Designing a minibinder for a DUF1643 protein

The target is the DUF1643 domain-containing protein from Rossellomorea marisflavi: MIAMQWNPDEHVRTQLNHDHSERYLLSCRWDEEKSGITFVFAHPPYGDEHLVGSTLRTCVDWAKEWGYGMMEAVSLIPELMVEPFYIVEPLEEQMETNDAHIIRSVQGAQRVVFAWGEKGSYLPKRVDKVKALVPEEKVFCLPGIGDVL

The starting binder is: MKKVEGVEVEVDNEKKVVRFKLELLEPAEIFGKEVSPISEVTIPIEDVIKEVREEGYGPPVILYVSDDIAVKLVFFLDEEGNLKMRMRKLRKV

In silico complex, binder last:
Amino acid sequence: MIAMQWNPDEHVRTQLNHDHSERYLLSCRWDEEKSGITFVFAHPPYGDEHLVGSTLRTCVDWAKEWGYGMMEAVSLIPELMVEPFYIVEPLEEQMETNDAHIIRSVQGAQRVVFAWGEKGSYLPKRVDKVKALVPEEKVFCLPGIGDVL
Amino acid sequence: MKKVEGVEVEVDNEKKVVRFKLELLEPAEIFGKEVSPISEVTIPIEDVIKEVREEGYGPPVILYVSDDIAVKLVFFLDEEGNLKMRMRKLRKV
């Protein structure tokens, strides 16, 4: 994994649980006068308030290219540091706090990108719930790919 | 005591130990201690707490139970300073 520092004009904040094993939100703002875009991942991509991984770097760069001023990252499952090619088995009753962050992020976003990829097929109940939280007019789509990245 | 797949963990704050009962796919290392795949291991809480406080949060311990299943452990301190632990089942996709 290659990690870099955020650019000086990128202001990053996170919301974690008390033992830092879960991340409910990472927000990155670079232009306070432009709209925000939210990405929903399967699990939180690598990054924190100091370091950015390749996935988040790419998503922020896309958001800038698309004309947004802020990117927020939320996830189907908030568990951090999940091994590559694994998913965490969800416990639906334990998703209340994570869902609250998703709801708030979606409410504030102009568009929402479903960025969970193929892992979403192993998390059908989480996918269904998150899709129900996002108004259809906010769903971001790329031609030829549909509504999921 | 909590149990997920072949991993049982008990945090004993009275006796100041963490006890593991393991049925793993392969040998592992838990807080600097090598463990056999089928074993019972006791680690002093002090050794676990040192890792938790020094890094801001505890580093996860990943134990591989089978070709498709792993168990992730995260240790943390509650507001009273007692050691607690979370377990999560991971499934390979």

All structures and binding outcomes here are computed predictions, not laboratory measurements.

What happens with K72E+K92E, where the binder's K72 forms a salt bridge with target E79 and its K92 rests against target Y86? Computed binding drops sharply, and the model cannot place the binder reliably. A glutamate facing E79 probably repels it, though either change could be responsible.

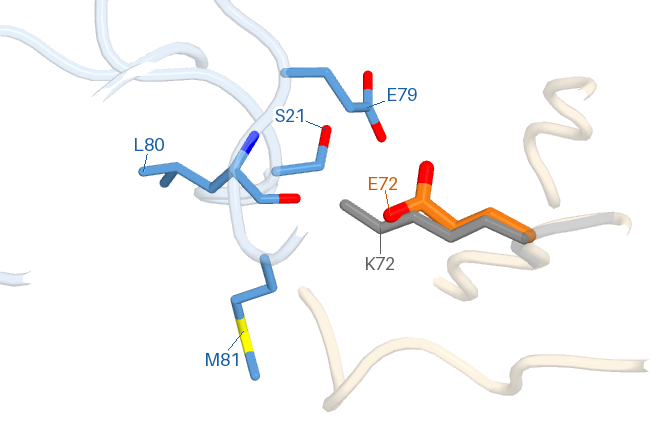
K72E is overlaid on the earlier pose near target E79 and L80, with the old side chain gray, the new one orange and target residues blue. Throughout, dashed lines are the polar contacts of just the one model drawn; only those that persist from model to model count as bonds in the text.

How does Y64W+D67L fare, given that binder Y64 hydrogen-bonds to target E83 and binder D67 grazes target Y86? It scores far below the start, with no dependable docking. The bulkier tryptophan may fit poorly, but its effect cannot be separated from the leucine's.

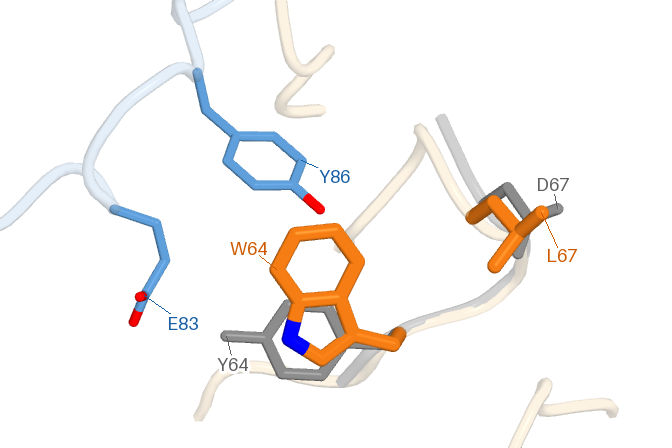
Y64W+D67L is overlaid on the earlier pose beside target E83 and Y86.

What about R88Q+R91G? Binder R88 forms salt bridges with target E22 and E79, while R91 pairs with the target's I87 backbone and E89 side chain. The variant is predicted to bind far worse, and its placement is uncertain. Both positive charges are gone, and glycine may loosen the strand that meets the target's backbone.

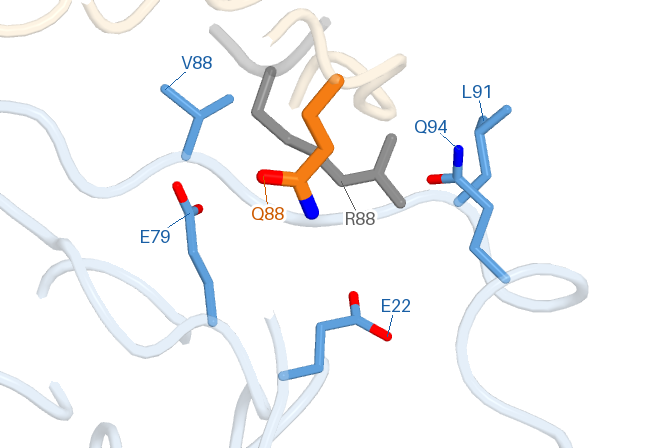
R88Q is shown with target E22, E79 and V88.

How does the same arginine respond in D68N+R88N, which also alters a binder loop residue brushing target Y86? Computed binding is about level, so the start remains the running best. N68 still brushes that tyrosine, and N88 touches target V88 and hydrogen-bonds to target Q94. The salt bridges at 88 appear replaceable, perhaps because the new bond compensates.

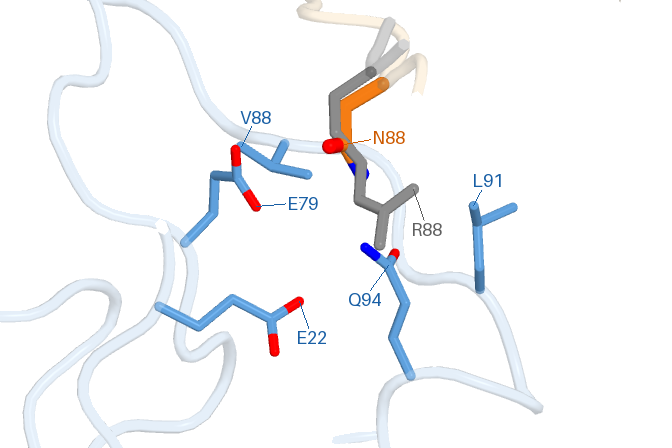
R88N is shown with target E79, V88 and Q94.

What does K72L+R88K do to these binder strand residues, both paired with target E79? The prediction hardly moves, and neither change is kept. L72 makes no lasting contact, while K88 retains the salt bridges and reaches target Q94. Losing the charge at 72 seems tolerable in this pairing.

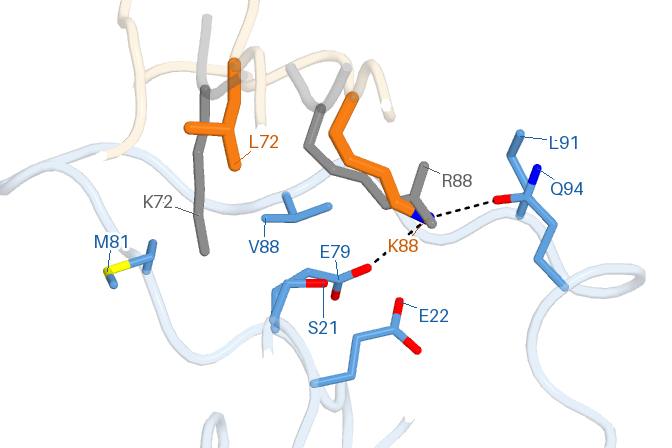
K72L+R88K appears among target E22, E79 and Q94.

What follows from L24T+Y57G+R91L+V93D? Binder L24 has no steady partner, Y57 touches target H20, R91 holds target I87 and E89, and V93 nestles among target F85, I87, K119 and Y122. The variant falls far behind in the prediction, without a settled pose. Aspartate in that largely nonpolar patch is one plausible cause among several.

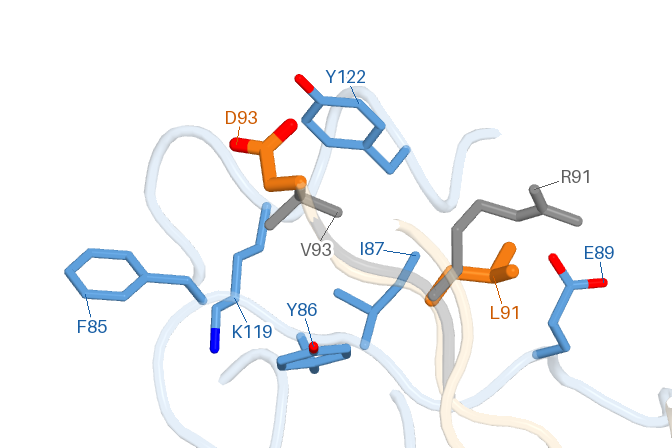
R91L+V93D is overlaid on the earlier pose near target F85, I87, E89 and Y122.

And Y57F+R88H, which removes the hydroxyl from the binder tyrosine by target H20 and replaces the arginine by target E79? By the model it is less likely to bind, and its position is unclear. Since 88 has tolerated other residues, the missing hydroxyl is a suspect, although histidine may simply fit badly.

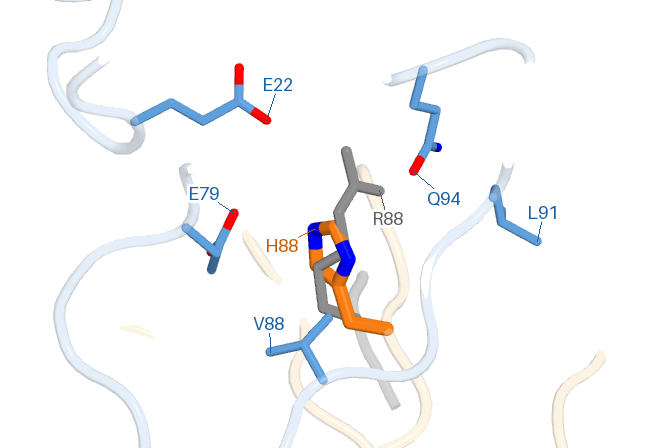
R88H is shown with target E22, E79 and V88.

How does the model treat Y64F+K92M, at the binder's contacts with target E83 and Y86? Computed binding goes far down, leaving no trustworthy contacts to read. Both changes remove a polar group, and either loss could matter.

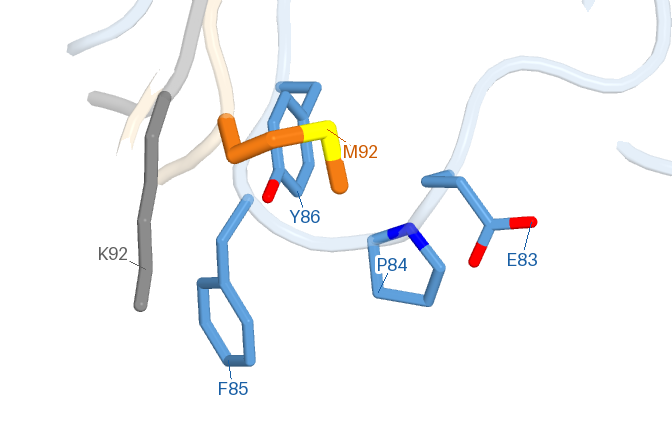
K92M is overlaid on the earlier pose near target F85 and Y86.

What comes of P60F+V93D, where binder P60 lies against target M81 and V93 against the target's F85 patch? It scores far below the start and finds no reliable placement. Aspartate at 93 is again suspect, but a large ring at 60 could also crowd the interface.

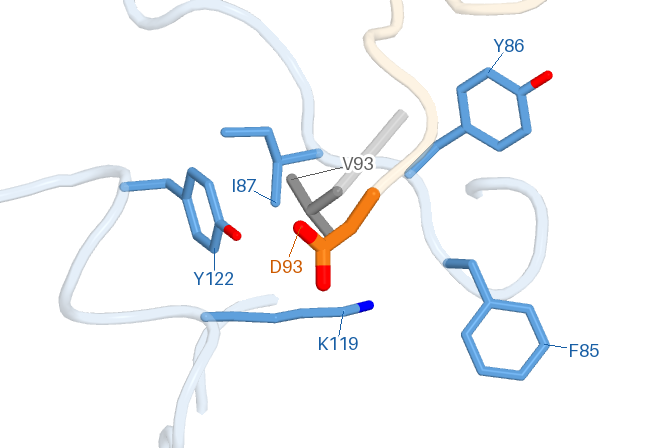
V93D is overlaid on the earlier pose among target F85, I87 and Y122.

What is the effect of F76H+K92A, with binder F76 against target H18 and D19, and K92 against target Y86? The variant is much less likely to bind, by the model, and has no clear pose. Alanine may be too short to cover the tyrosine, or histidine may replace phenylalanine poorly.

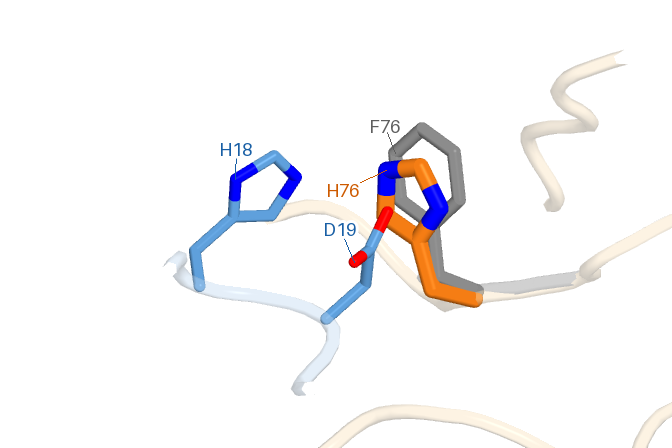
F76H is overlaid on the earlier pose beside target H18 and D19.

Where does V74H+V93I land, changing the binder valines at target S21 and the target's F85 patch? It comes out ahead in the prediction and becomes the running best. H74 keeps the S21 contact and hydrogen-bonds to the backbone of target D19. I93 retains valine's partners and its backbone bond to F85. The new bond or a fuller nonpolar fit could explain the gain.

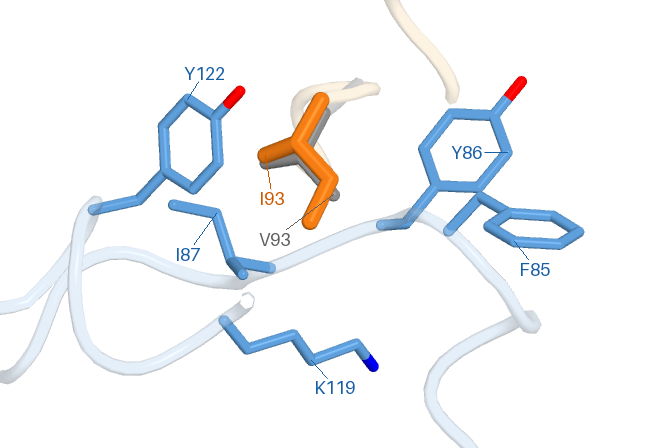
V93I is shown among target F85, I87, K119 and Y122.

What if that design takes Y64K+H74R+R91Y+I93P, at positions meeting target E83, D19, E89 and F85 respectively? It is predicted to bind worse. K64 and R74 only skim the target, and Y91 trades its salt bridge for a bond to the backbone of target Y122. Proline has no amide hydrogen to donate, so P93 loses the backbone bond to F85, which probably contributes.

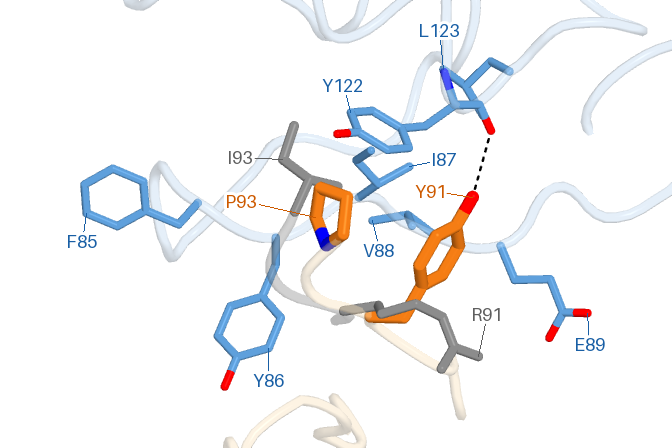
R91Y+I93P is shown with target F85, I87, E89 and Y122.

How does P60N+K92R compare, at the binder's contacts with target M81 and Y86? Computed binding goes up, and both changes join the running best. Each new residue keeps the old partner. Elsewhere, binder Y57 gains target L16 and L80, binder K72 gains target M81, and binder H74 loses its hydrogen bond. The binder may be settling differently, but the contacts do not show which change helps.

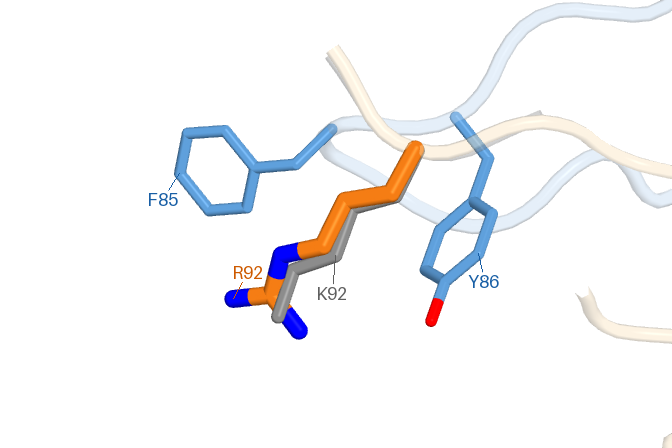
K92R is shown beside target F85 and Y86.

What results from Y57N+I62R, when binder Y57 now lies against target L16, D48 and L80, and binder I62 against target E83? The variant scores far below the running best. N57 touches only target H20. R62 bonds to the backbone of target M81, but binder K72 loses close packing with target E79 and M81. Giving up the aromatic ring's broad contact is a likely cost.

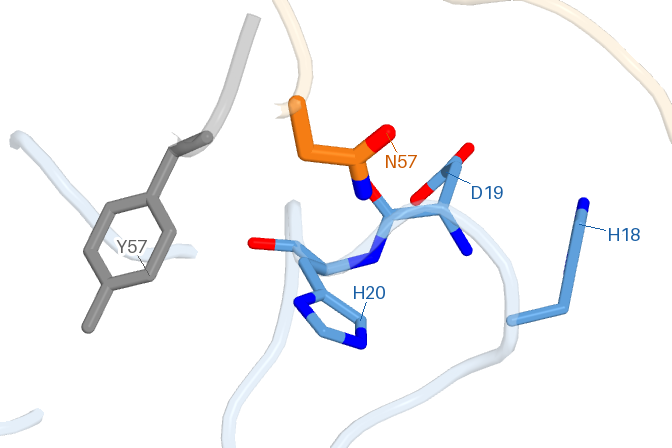
Y57N is shown near target H18, D19 and H20, with the old binder overlaid on the new pose.

What about L24I+Y64D+L90M+R91K? Binder L24 has no steady partner, Y64 now touches target Y86, L90 lies across target V82, Y86 and V88, and R91 holds target I87 and E89. The variant is predicted to bind better and becomes the running best. D64 hydrogen-bonds to target Y86, which binder I62 now also touches. M90 keeps leucine's partners, and I24 still has none. K91 keeps the backbone bond and exchanges the salt bridge for contact with target Y122. A closer fit around Y86 may be the reason, though no change is isolated.

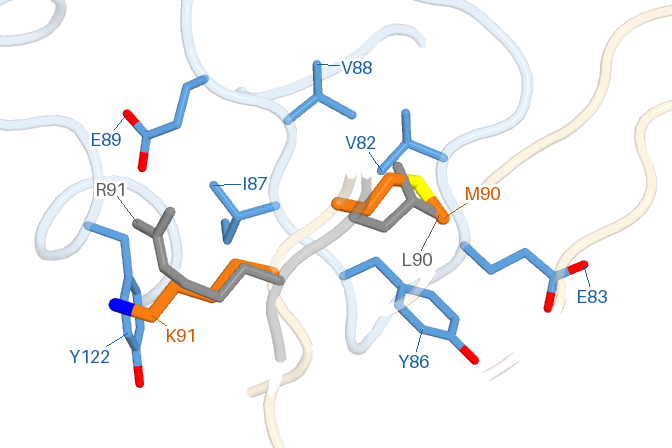
L90M+R91K appears with target V82, Y86, I87, V88 and Y122.

What does H74R+I93D do, with binder H74 against target S21 and I93 among target F85, I87 and Y122? Computed binding falls steeply, and no credible complex emerges. This again suggests that the patch disfavors an acid, although arginine at 74 has also appeared in an earlier loss.

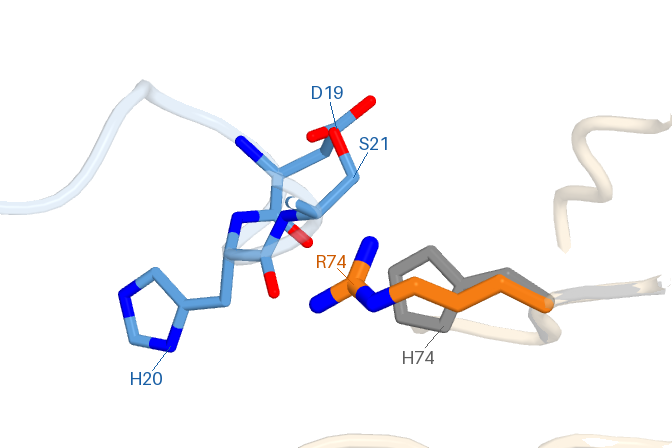
H74R is overlaid on the earlier pose near target D19, H20 and S21.

How does Y57W+A70I+H74K+R92N turn out? Binder Y57 now hydrogen-bonds to the target's R23 and G47 backbone, A70 and R92 touch target Y86, and H74 touches target S21. The variant comes out far behind in the prediction, with uncertain docking. Tryptophan lacks tyrosine's hydroxyl, and the changes around Y86 may also disturb the fit.

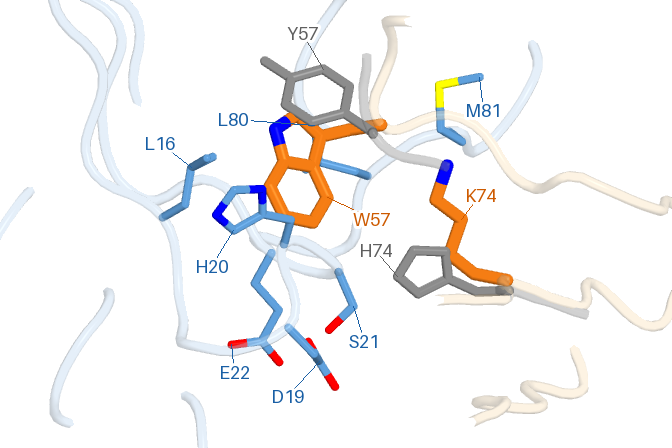
Y57W+H74K is overlaid on the earlier pose near target L16, S21 and L80.

What happens with K72D+R88K+M90H+K91G, where binder K72 and R88 pair with target E79, M90 covers target V82, Y86 and V88, and K91 bonds to the backbone of target I87? It is predicted to bind far worse and cannot be placed reliably. An acid at 72 and glycine at 91 echo earlier losses, and histidine may be too polar for position 90.

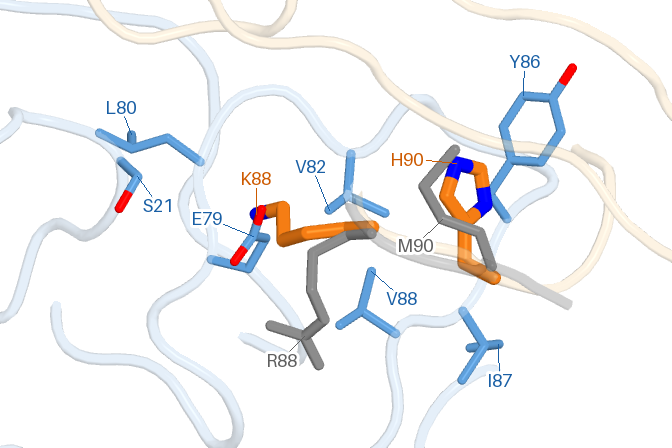
R88K+M90H is overlaid on the earlier pose near target E79, V82, Y86 and V88.

The overall best carries L24I+P60N+Y64D+V74H+L90M+R91K+K92R+V93I. It is predicted to bind far better than the start, with a confidently modelled interface, and its sequence is: MKKVEGVEVEVDNEKKVVRFKLEILEPAEIFGKEVSPISEVTIPIEDVIKEVREEGYGPNVILDVSDDIAVKLHFFLDEEGNLKMRMRKMKRI

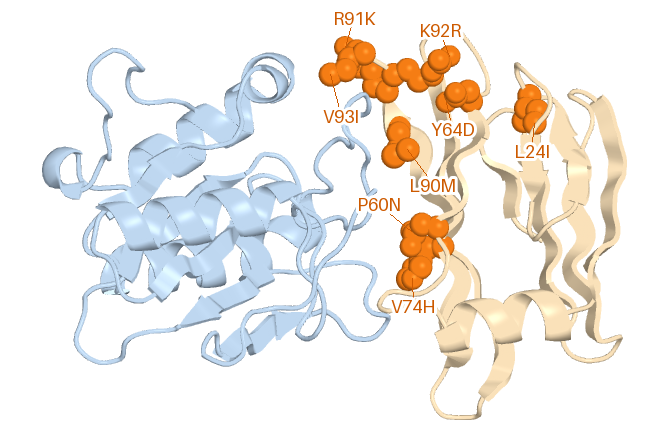
The final complex shows the target in pale blue and the binder in pale orange, with side chains that differ from the start as orange spheres.

What does this target want from a binder? The predictions favor backbone pairing of binder positions 91 and 93 with target I87 and F85, with a branched nonpolar side chain such as isoleucine at 93 and methionine or leucine at 90. They favor surrounding target Y86 with the binder's I62, D64, A70, M90 and a long basic residue at 92. Tyrosine at 57 supplies both packing and hydrogen bonds, while binder N60, H74 and F76 meet target M81, S21 and D19 respectively. Binder K72, R86 and R88 offer positive charge to target E79, though the charge at 72 or 88 appears dispensable in some pairings.

The predictions disfavor variants with an acid at 72 or 93, glycine at 91, proline at 93, a long basic residue at 74, a nonbasic residue at 92, or a replacement for Y57. Every variant combines changes, so each of these preferences is an inference.